# Comparing nanobody variants against a NadR/Ttd14 AAA domain protein

The target was a NadR/Ttd14 AAA domain-containing protein from Acidobacteriota: MKIAFIGTHGVGKTTLCFELAGALKRQGVHVDIVKEVARLSPLPINRQTSLDAQTWILMTQVAEEIRSAARHQVVVCDRSVLDNYAYMVLACGRQKPIERFVAHWMKTYDLLFKVPMAGAASPDGVRDTDEFFMRSIDELVDTLLAEMKVPYEVLSPDGRADWADVVREVVLKRPELAKLF

The starting nanobody, numbered sequentially like the target, was: QVQLVESGGGLVQAGGSLRLSCAASGFTDDSVIAAWFRRAPGKEREFVAAIILITGVAYYTDSVKGRFTISRDHAKNTVSLQMNSLRPEDTAVYYCARARNMYEYSDEEGYYYWGQGTRVTVSA

All structures and outcomes here were predicted by computer, and none was confirmed by experiment.

1. The binder with A58S in CDR2 and Y105T in CDR3 was predicted to bind about as avidly as the starting design, which remained the current lead. Ala58 had made a backbone hydrogen bond to target Arg135, whereas Ser58 bonded to the backbone of target Val126. Tyr105 had rested against target Thr129 and Phe132, and the smaller threonine kept only Phe132. Gains and losses may have cancelled out.

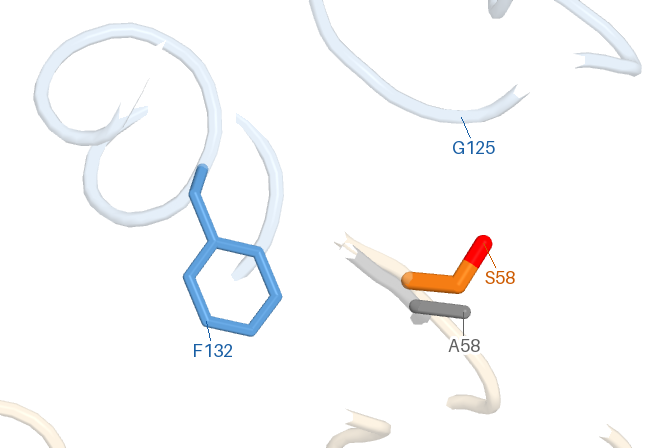
A58S is shown near target Gly125 and Phe132, with the old side chain gray, the new one orange and target residues blue. Only one of the repeated predictions is pictured each time, with dashes for its possible hydrogen bonds; a bond that most other predictions lack is treated as absent in the text.

2. The M102W variant was expected to bind less avidly than the current lead. Met102, in CDR3, lay against target Leu90, Phe132 and Phe133 and shared a backbone hydrogen bond with Leu90. The variant could not be placed reliably, but a rigid indole may fit this hydrophobic patch less well than flexible methionine.

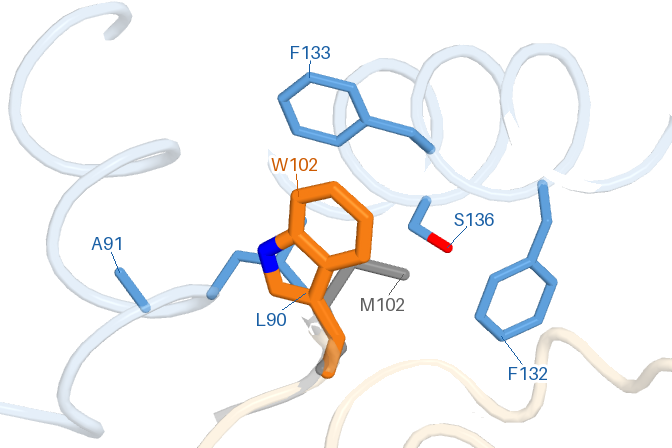
M102W is shown with target Leu90, Ala91, Phe132 and Phe133.

3. When Y103V was tried in CDR3, the current lead was predicted to be the better binder by far. Tyr103 had touched target Arg47, Thr49, Ala91 and Phe133. No dependable structure emerged with valine, whose short, beta-branched side chain perhaps could not reach this surface.

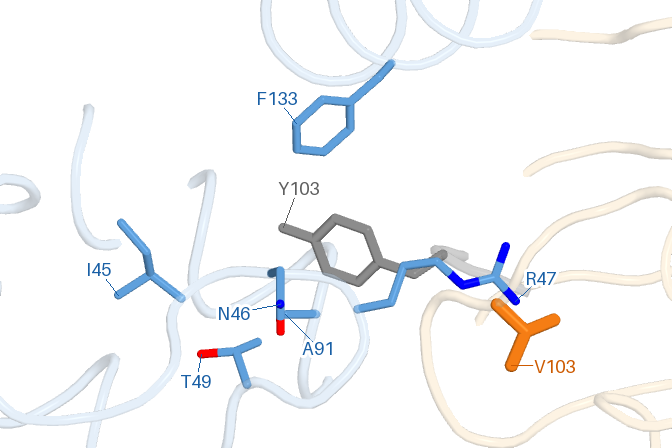
Y103V appears beside target Arg47, Thr49, Ala91 and Phe133.

4. With I52Y in CDR2, the binder's modelled hold on the target loosened sharply. Ile52 had made a nonpolar contact with target Phe132. The variant's binding geometry was uncertain, so crowding by the larger, more polar tyrosine was only a plausible explanation.

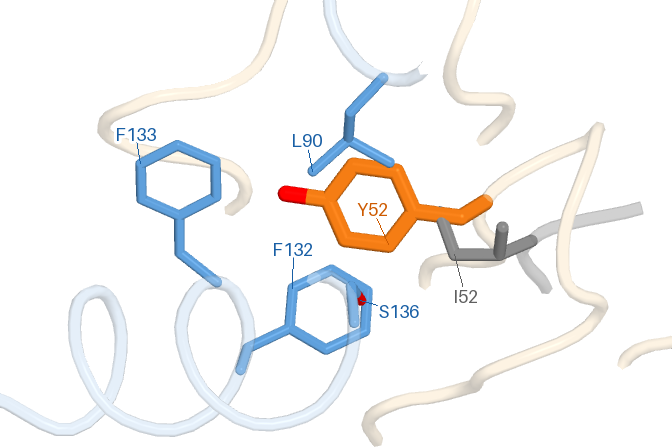
I52Y is drawn with target Leu90, Phe132, Phe133 and Ser136.

5. The binder with I54T in CDR2 was predicted to bind far less avidly than the current lead. Ile54 had leaned on target Leu140. Threonine's contacts could not be established, but a smaller side chain bearing a hydroxyl probably made a poorer partner for leucine.

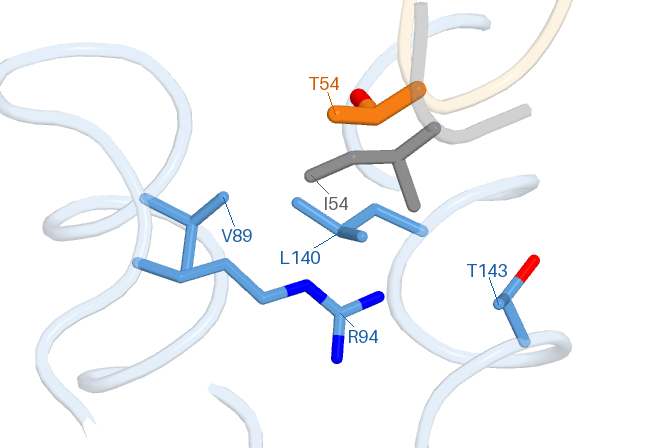
I54T is shown among target Val89, Arg94, Leu140 and Thr143.

6. The T55S variant was expected to bind much more weakly than the current lead. Thr55, in CDR2, sat against target Glu139 and Leu140. Serine keeps the hydroxyl but lacks the methyl group, which suggested that the methyl mattered for packing or loop shape, although there was no trustworthy structure to check.

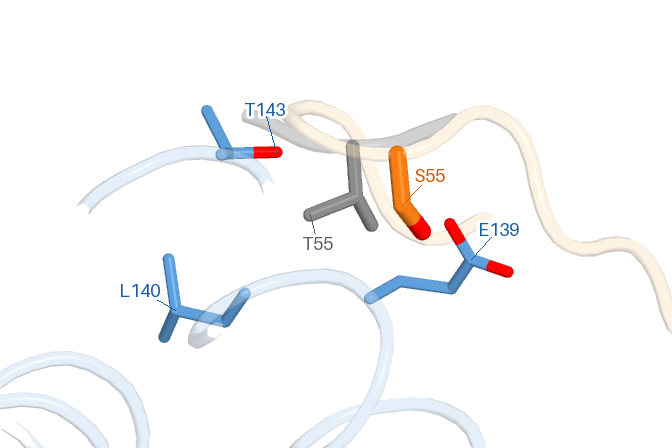
T55S appears with target Glu139, Leu140 and Thr143.

7. When I52H and I54F entered CDR2 together, the current lead remained much the better binder in the prediction. The isoleucines had met target Phe132 and Leu140, respectively, and the placement of their replacements was unresolved. Rings may suit these sites less well than aliphatic chains, though either substitution could have caused the drop.

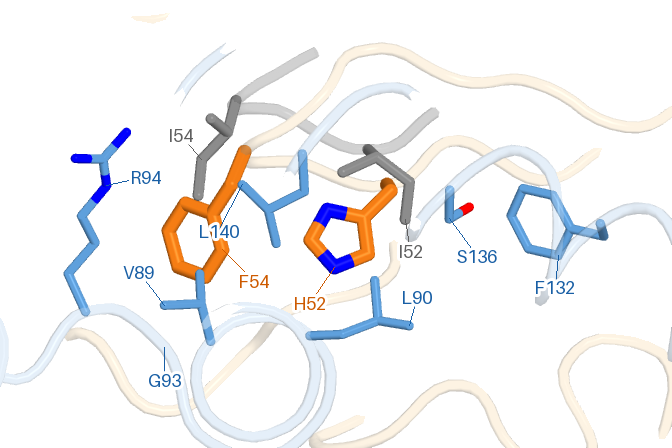
I52H and I54F are shown with target Leu90, Arg94, Phe132 and Leu140.

8. With Y103L in CDR3, the predicted hold tightened greatly, and this variant became the current lead. Leu103 kept tyrosine's contacts with target Arg47 and Ala91 while giving up Thr49 and Phe133, so the contacts alone did not explain the gain. Taken with the valine result, it suggested that leucine was long enough to pack along Arg47 yet easier to accommodate than a phenol ring.

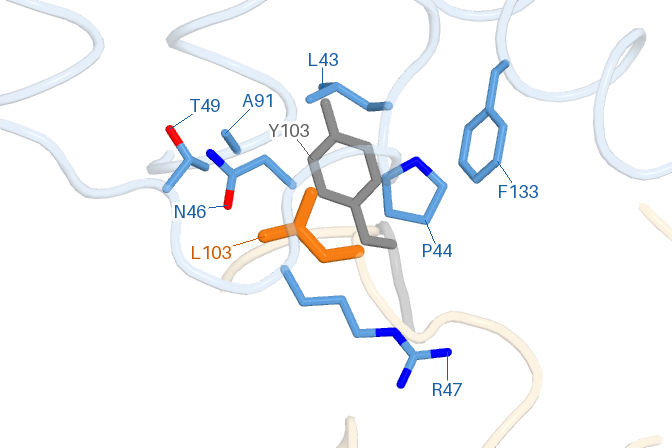
Y103L is drawn beside target Arg47, Thr49, Ala91 and Phe133.

9. The binder with A58M in CDR2 was predicted to bind far less avidly than the current lead. In that lead, Ala58 only grazed target Phe132, and the methionine variant gave no reliable complex. Since serine had been tolerated alongside Y105T, the position may have had room only for small residues.

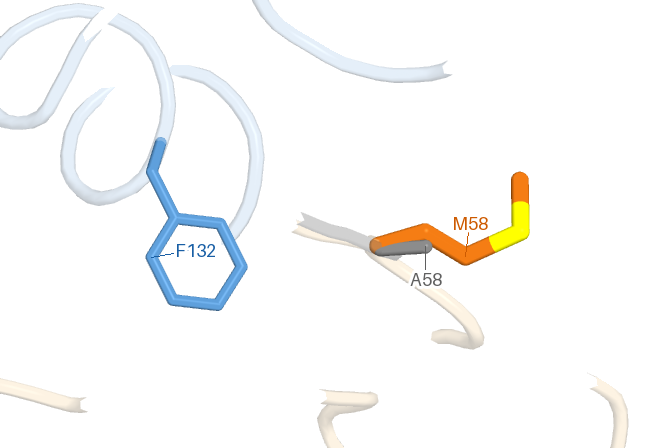
A58M is laid onto the earlier design's pose, near target Phe132.

10. The variant combining N101Q and Y105W in CDR3 was expected to bind less avidly than the current lead. Gln101 touched target Ala91 as asparagine had, and Trp105 kept tyrosine's contacts with target Thr129 and Phe132. Both side chains grew without finding new partners, and the contacts did not reveal which was responsible or why.

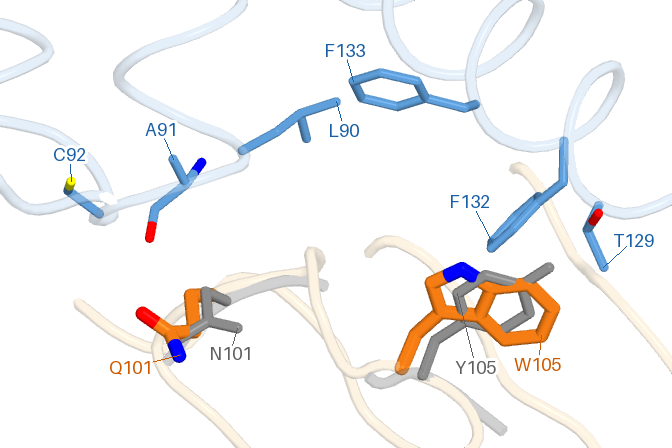
N101Q and Y105W appear with target Leu90, Ala91, Thr129 and Phe132.

11. When N101W was made alone, the current lead came out far ahead in predicted binding. Asn101 had sat against target Ala91, and a bulky indole may not have fitted in its place. The variant's structure was too uncertain to confirm a clash.

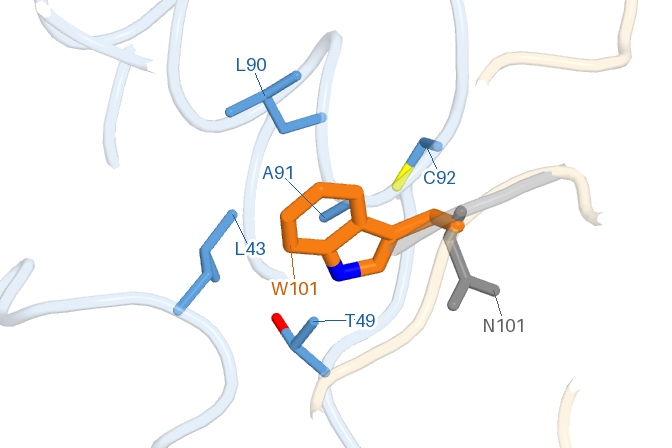
N101W is overlaid on the earlier design's pose, with target Leu90, Ala91 and Cys92.

12. With I54L in CDR2 and Y105F in CDR3, the modelled hold tightened, and both were carried into the current lead. Where Ile54 had packed against target Leu140, Leu54 brushed lightly over target Val89, Arg94, Leu140 and Thr143. Phe105 still met target Thr129 and Phe132, so those contacts did not need tyrosine's hydroxyl. Binder Arg100 also gained a backbone-to-backbone hydrogen bond with target Gly93. That bond may have helped, but neither substitution could be credited separately.

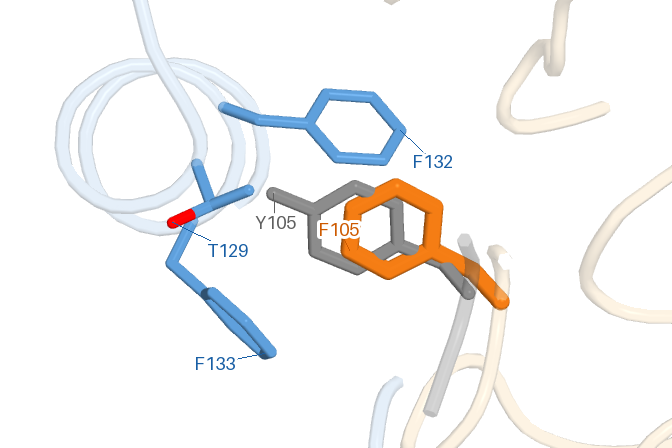
Y105F is shown beside target Thr129, Phe132 and Phe133.

13. The binder with S106L in CDR3 was predicted to bind more avidly than the current lead and replaced it. Ser106 had made no consistent contact, while Leu106 just reached target Thr129. Elsewhere, binder Leu54 settled against target Arg94. With so faint a direct contact, the benefit may have come partly from how the loops were seated.

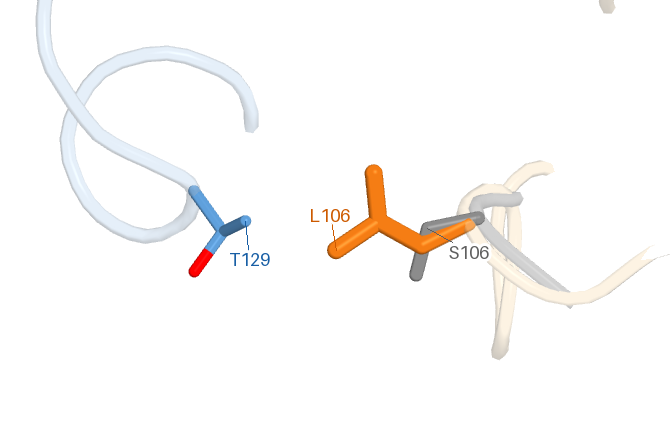
S106L is drawn with target Thr129.

14. The N101V variant was expected to bind less avidly than the current lead. Asparagine's packing against target Ala91 gave way to glancing contacts with target Arg47, Leu90 and Ala91, and the nanobody shifted. Binder Leu54 lost its packing with target Arg94 and Leu140. Binder Lys65 gained a salt bridge to target Asp128, but like charges also drew close: binder Asp62 to target Asp128, and binder Arg100 to target Arg47. Repulsion and lost packing probably outweighed the new bridge.

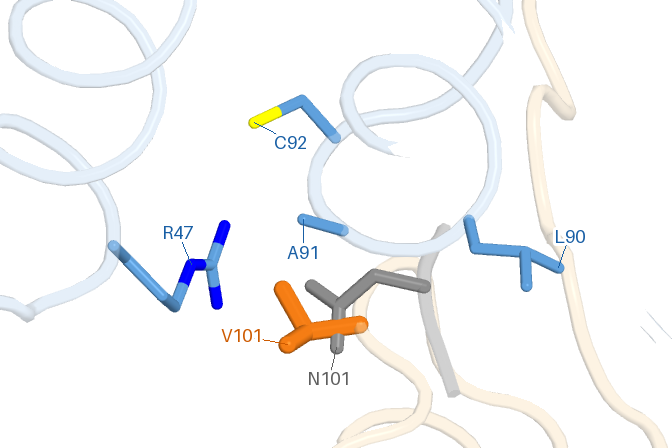
N101V appears among target Arg47, Leu90, Ala91 and Cys92.

15. When V32W in CDR1 was paired with M102L in CDR3, the current lead was predicted to be much the stronger binder. Val32 had touched target Leu90, whereas Trp32 found no stable partner. Leu102 retained target Phe132 and Phe133 but lost methionine's packing and backbone hydrogen bond with Leu90. New contacts from binder Ser31 to target Gly93 and Arg94 apparently could not compensate for releasing Leu90, though each substitution's share was unknown.

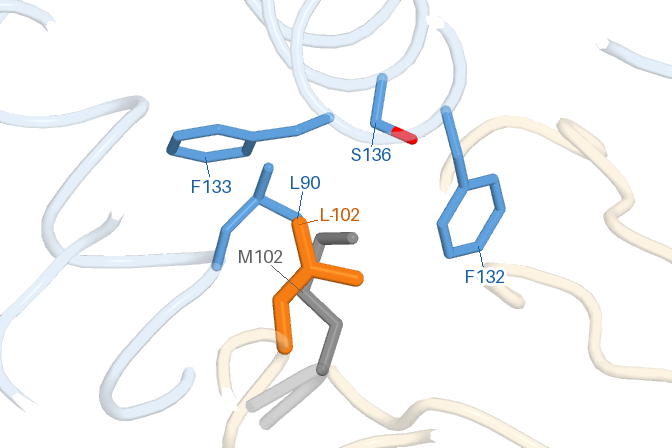
M102L is shown with target Leu90, Phe132, Phe133 and Ser136.

16. With L54V and Y59Q in CDR2, the computed hold loosened greatly. The shorter Val54 only skimmed target Arg94 and Leu140, where leucine had packed. Tyr59 had spread across target Val126, Asp128, Thr129 and Phe132, while Gln59 kept Phe132 and formed hydrogen bonds to target Arg135 and the Asp128 backbone. Binder Tyr60 also lost target Asp124 and Gly125. For the pair as a whole, the new hydrogen bonds seemed a poor exchange for broad packing.

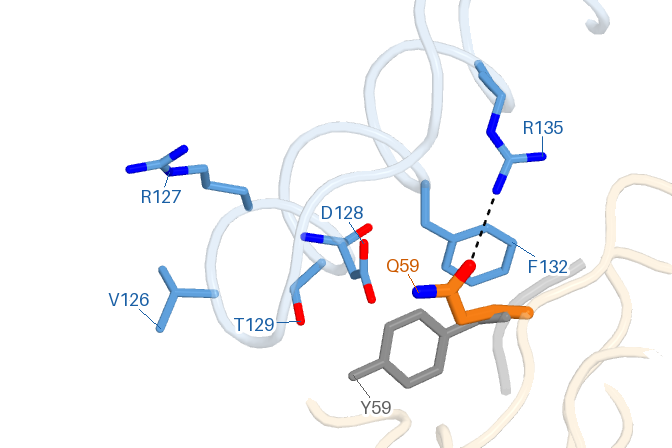
Y59Q is drawn with target Val126, Asp128, Thr129, Phe132 and Arg135.

17. The binder with N101L and L106N in CDR3 was predicted to bind far less avidly than the current lead. Leu101 met target Leu90 and Phe133 in place of Ala91, and Asn106 lost the light touch on target Thr129. Binder Met102 lost both its packing and its backbone hydrogen bond with Leu90. Leu101 may have displaced its neighbour, although Asn106 could also have contributed.

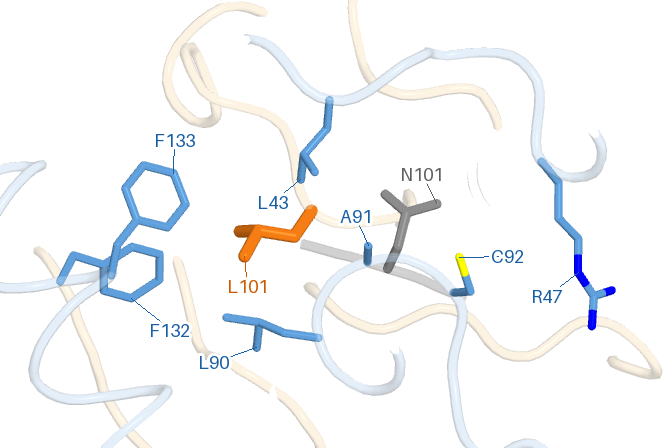
N101L appears beside target Leu90, Ala91, Phe132 and Phe133.

The best design overall was variant 13, which carried I54L, Y103L, Y105F and S106L and was predicted to bind far better than the start: QVQLVESGGGLVQAGGSLRLSCAASGFTDDSVIAAWFRRAPGKEREFVAAIILLTGVAYYTDSVKGRFTISRDHAKNTVSLQMNSLRPEDTAVYYCARARNMLEFLDEEGYYYWGQGTRVTVSA

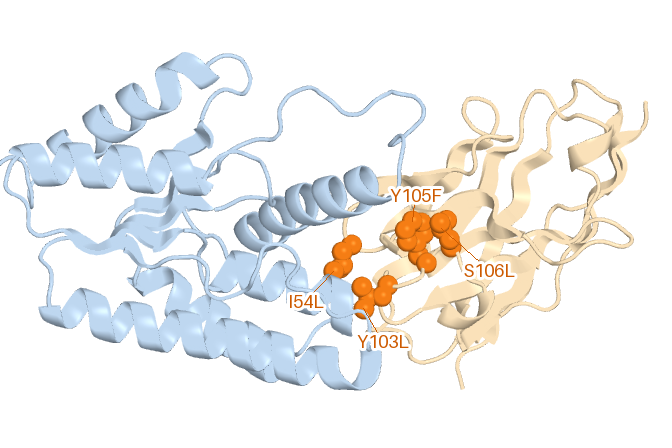
The whole final complex is shown with the target pale blue, the binder pale orange and side chains that differ from the start as orange spheres.

The predictions favored a binder that covered the target's hydrophobic Leu90, Phe132, Phe133 and Leu140 with closely fitting, mostly nonpolar side chains. In CDR3, that meant flexible Met102 against Leu90 and both phenylalanines, Leu103 against target Arg47 and Ala91, compact Asn101 beside Ala91, and leucine at the peripheral position 106. Backbone hydrogen bonds joined binder Arg100 and Met102 to target Gly93 and Leu90. Phe105 covered target Thr129 and Phe132, although that position appeared more tolerant.

In the other loops, the favored design had aliphatic Val32, Ile52 and Leu54, threonine at 55, a small residue at 58 and the broad ring of Tyr59. Binder Ile33 and Val57 also lined target Phe132 but were never varied. The predictions argued against bulky rings at binder positions 52, 101 and 102, a long side chain at 58, smaller ones at 54 and 55, and valine at 101 or 103. They also disfavored variants that gained polar contacts while giving up packing on target Leu90 or Leu140.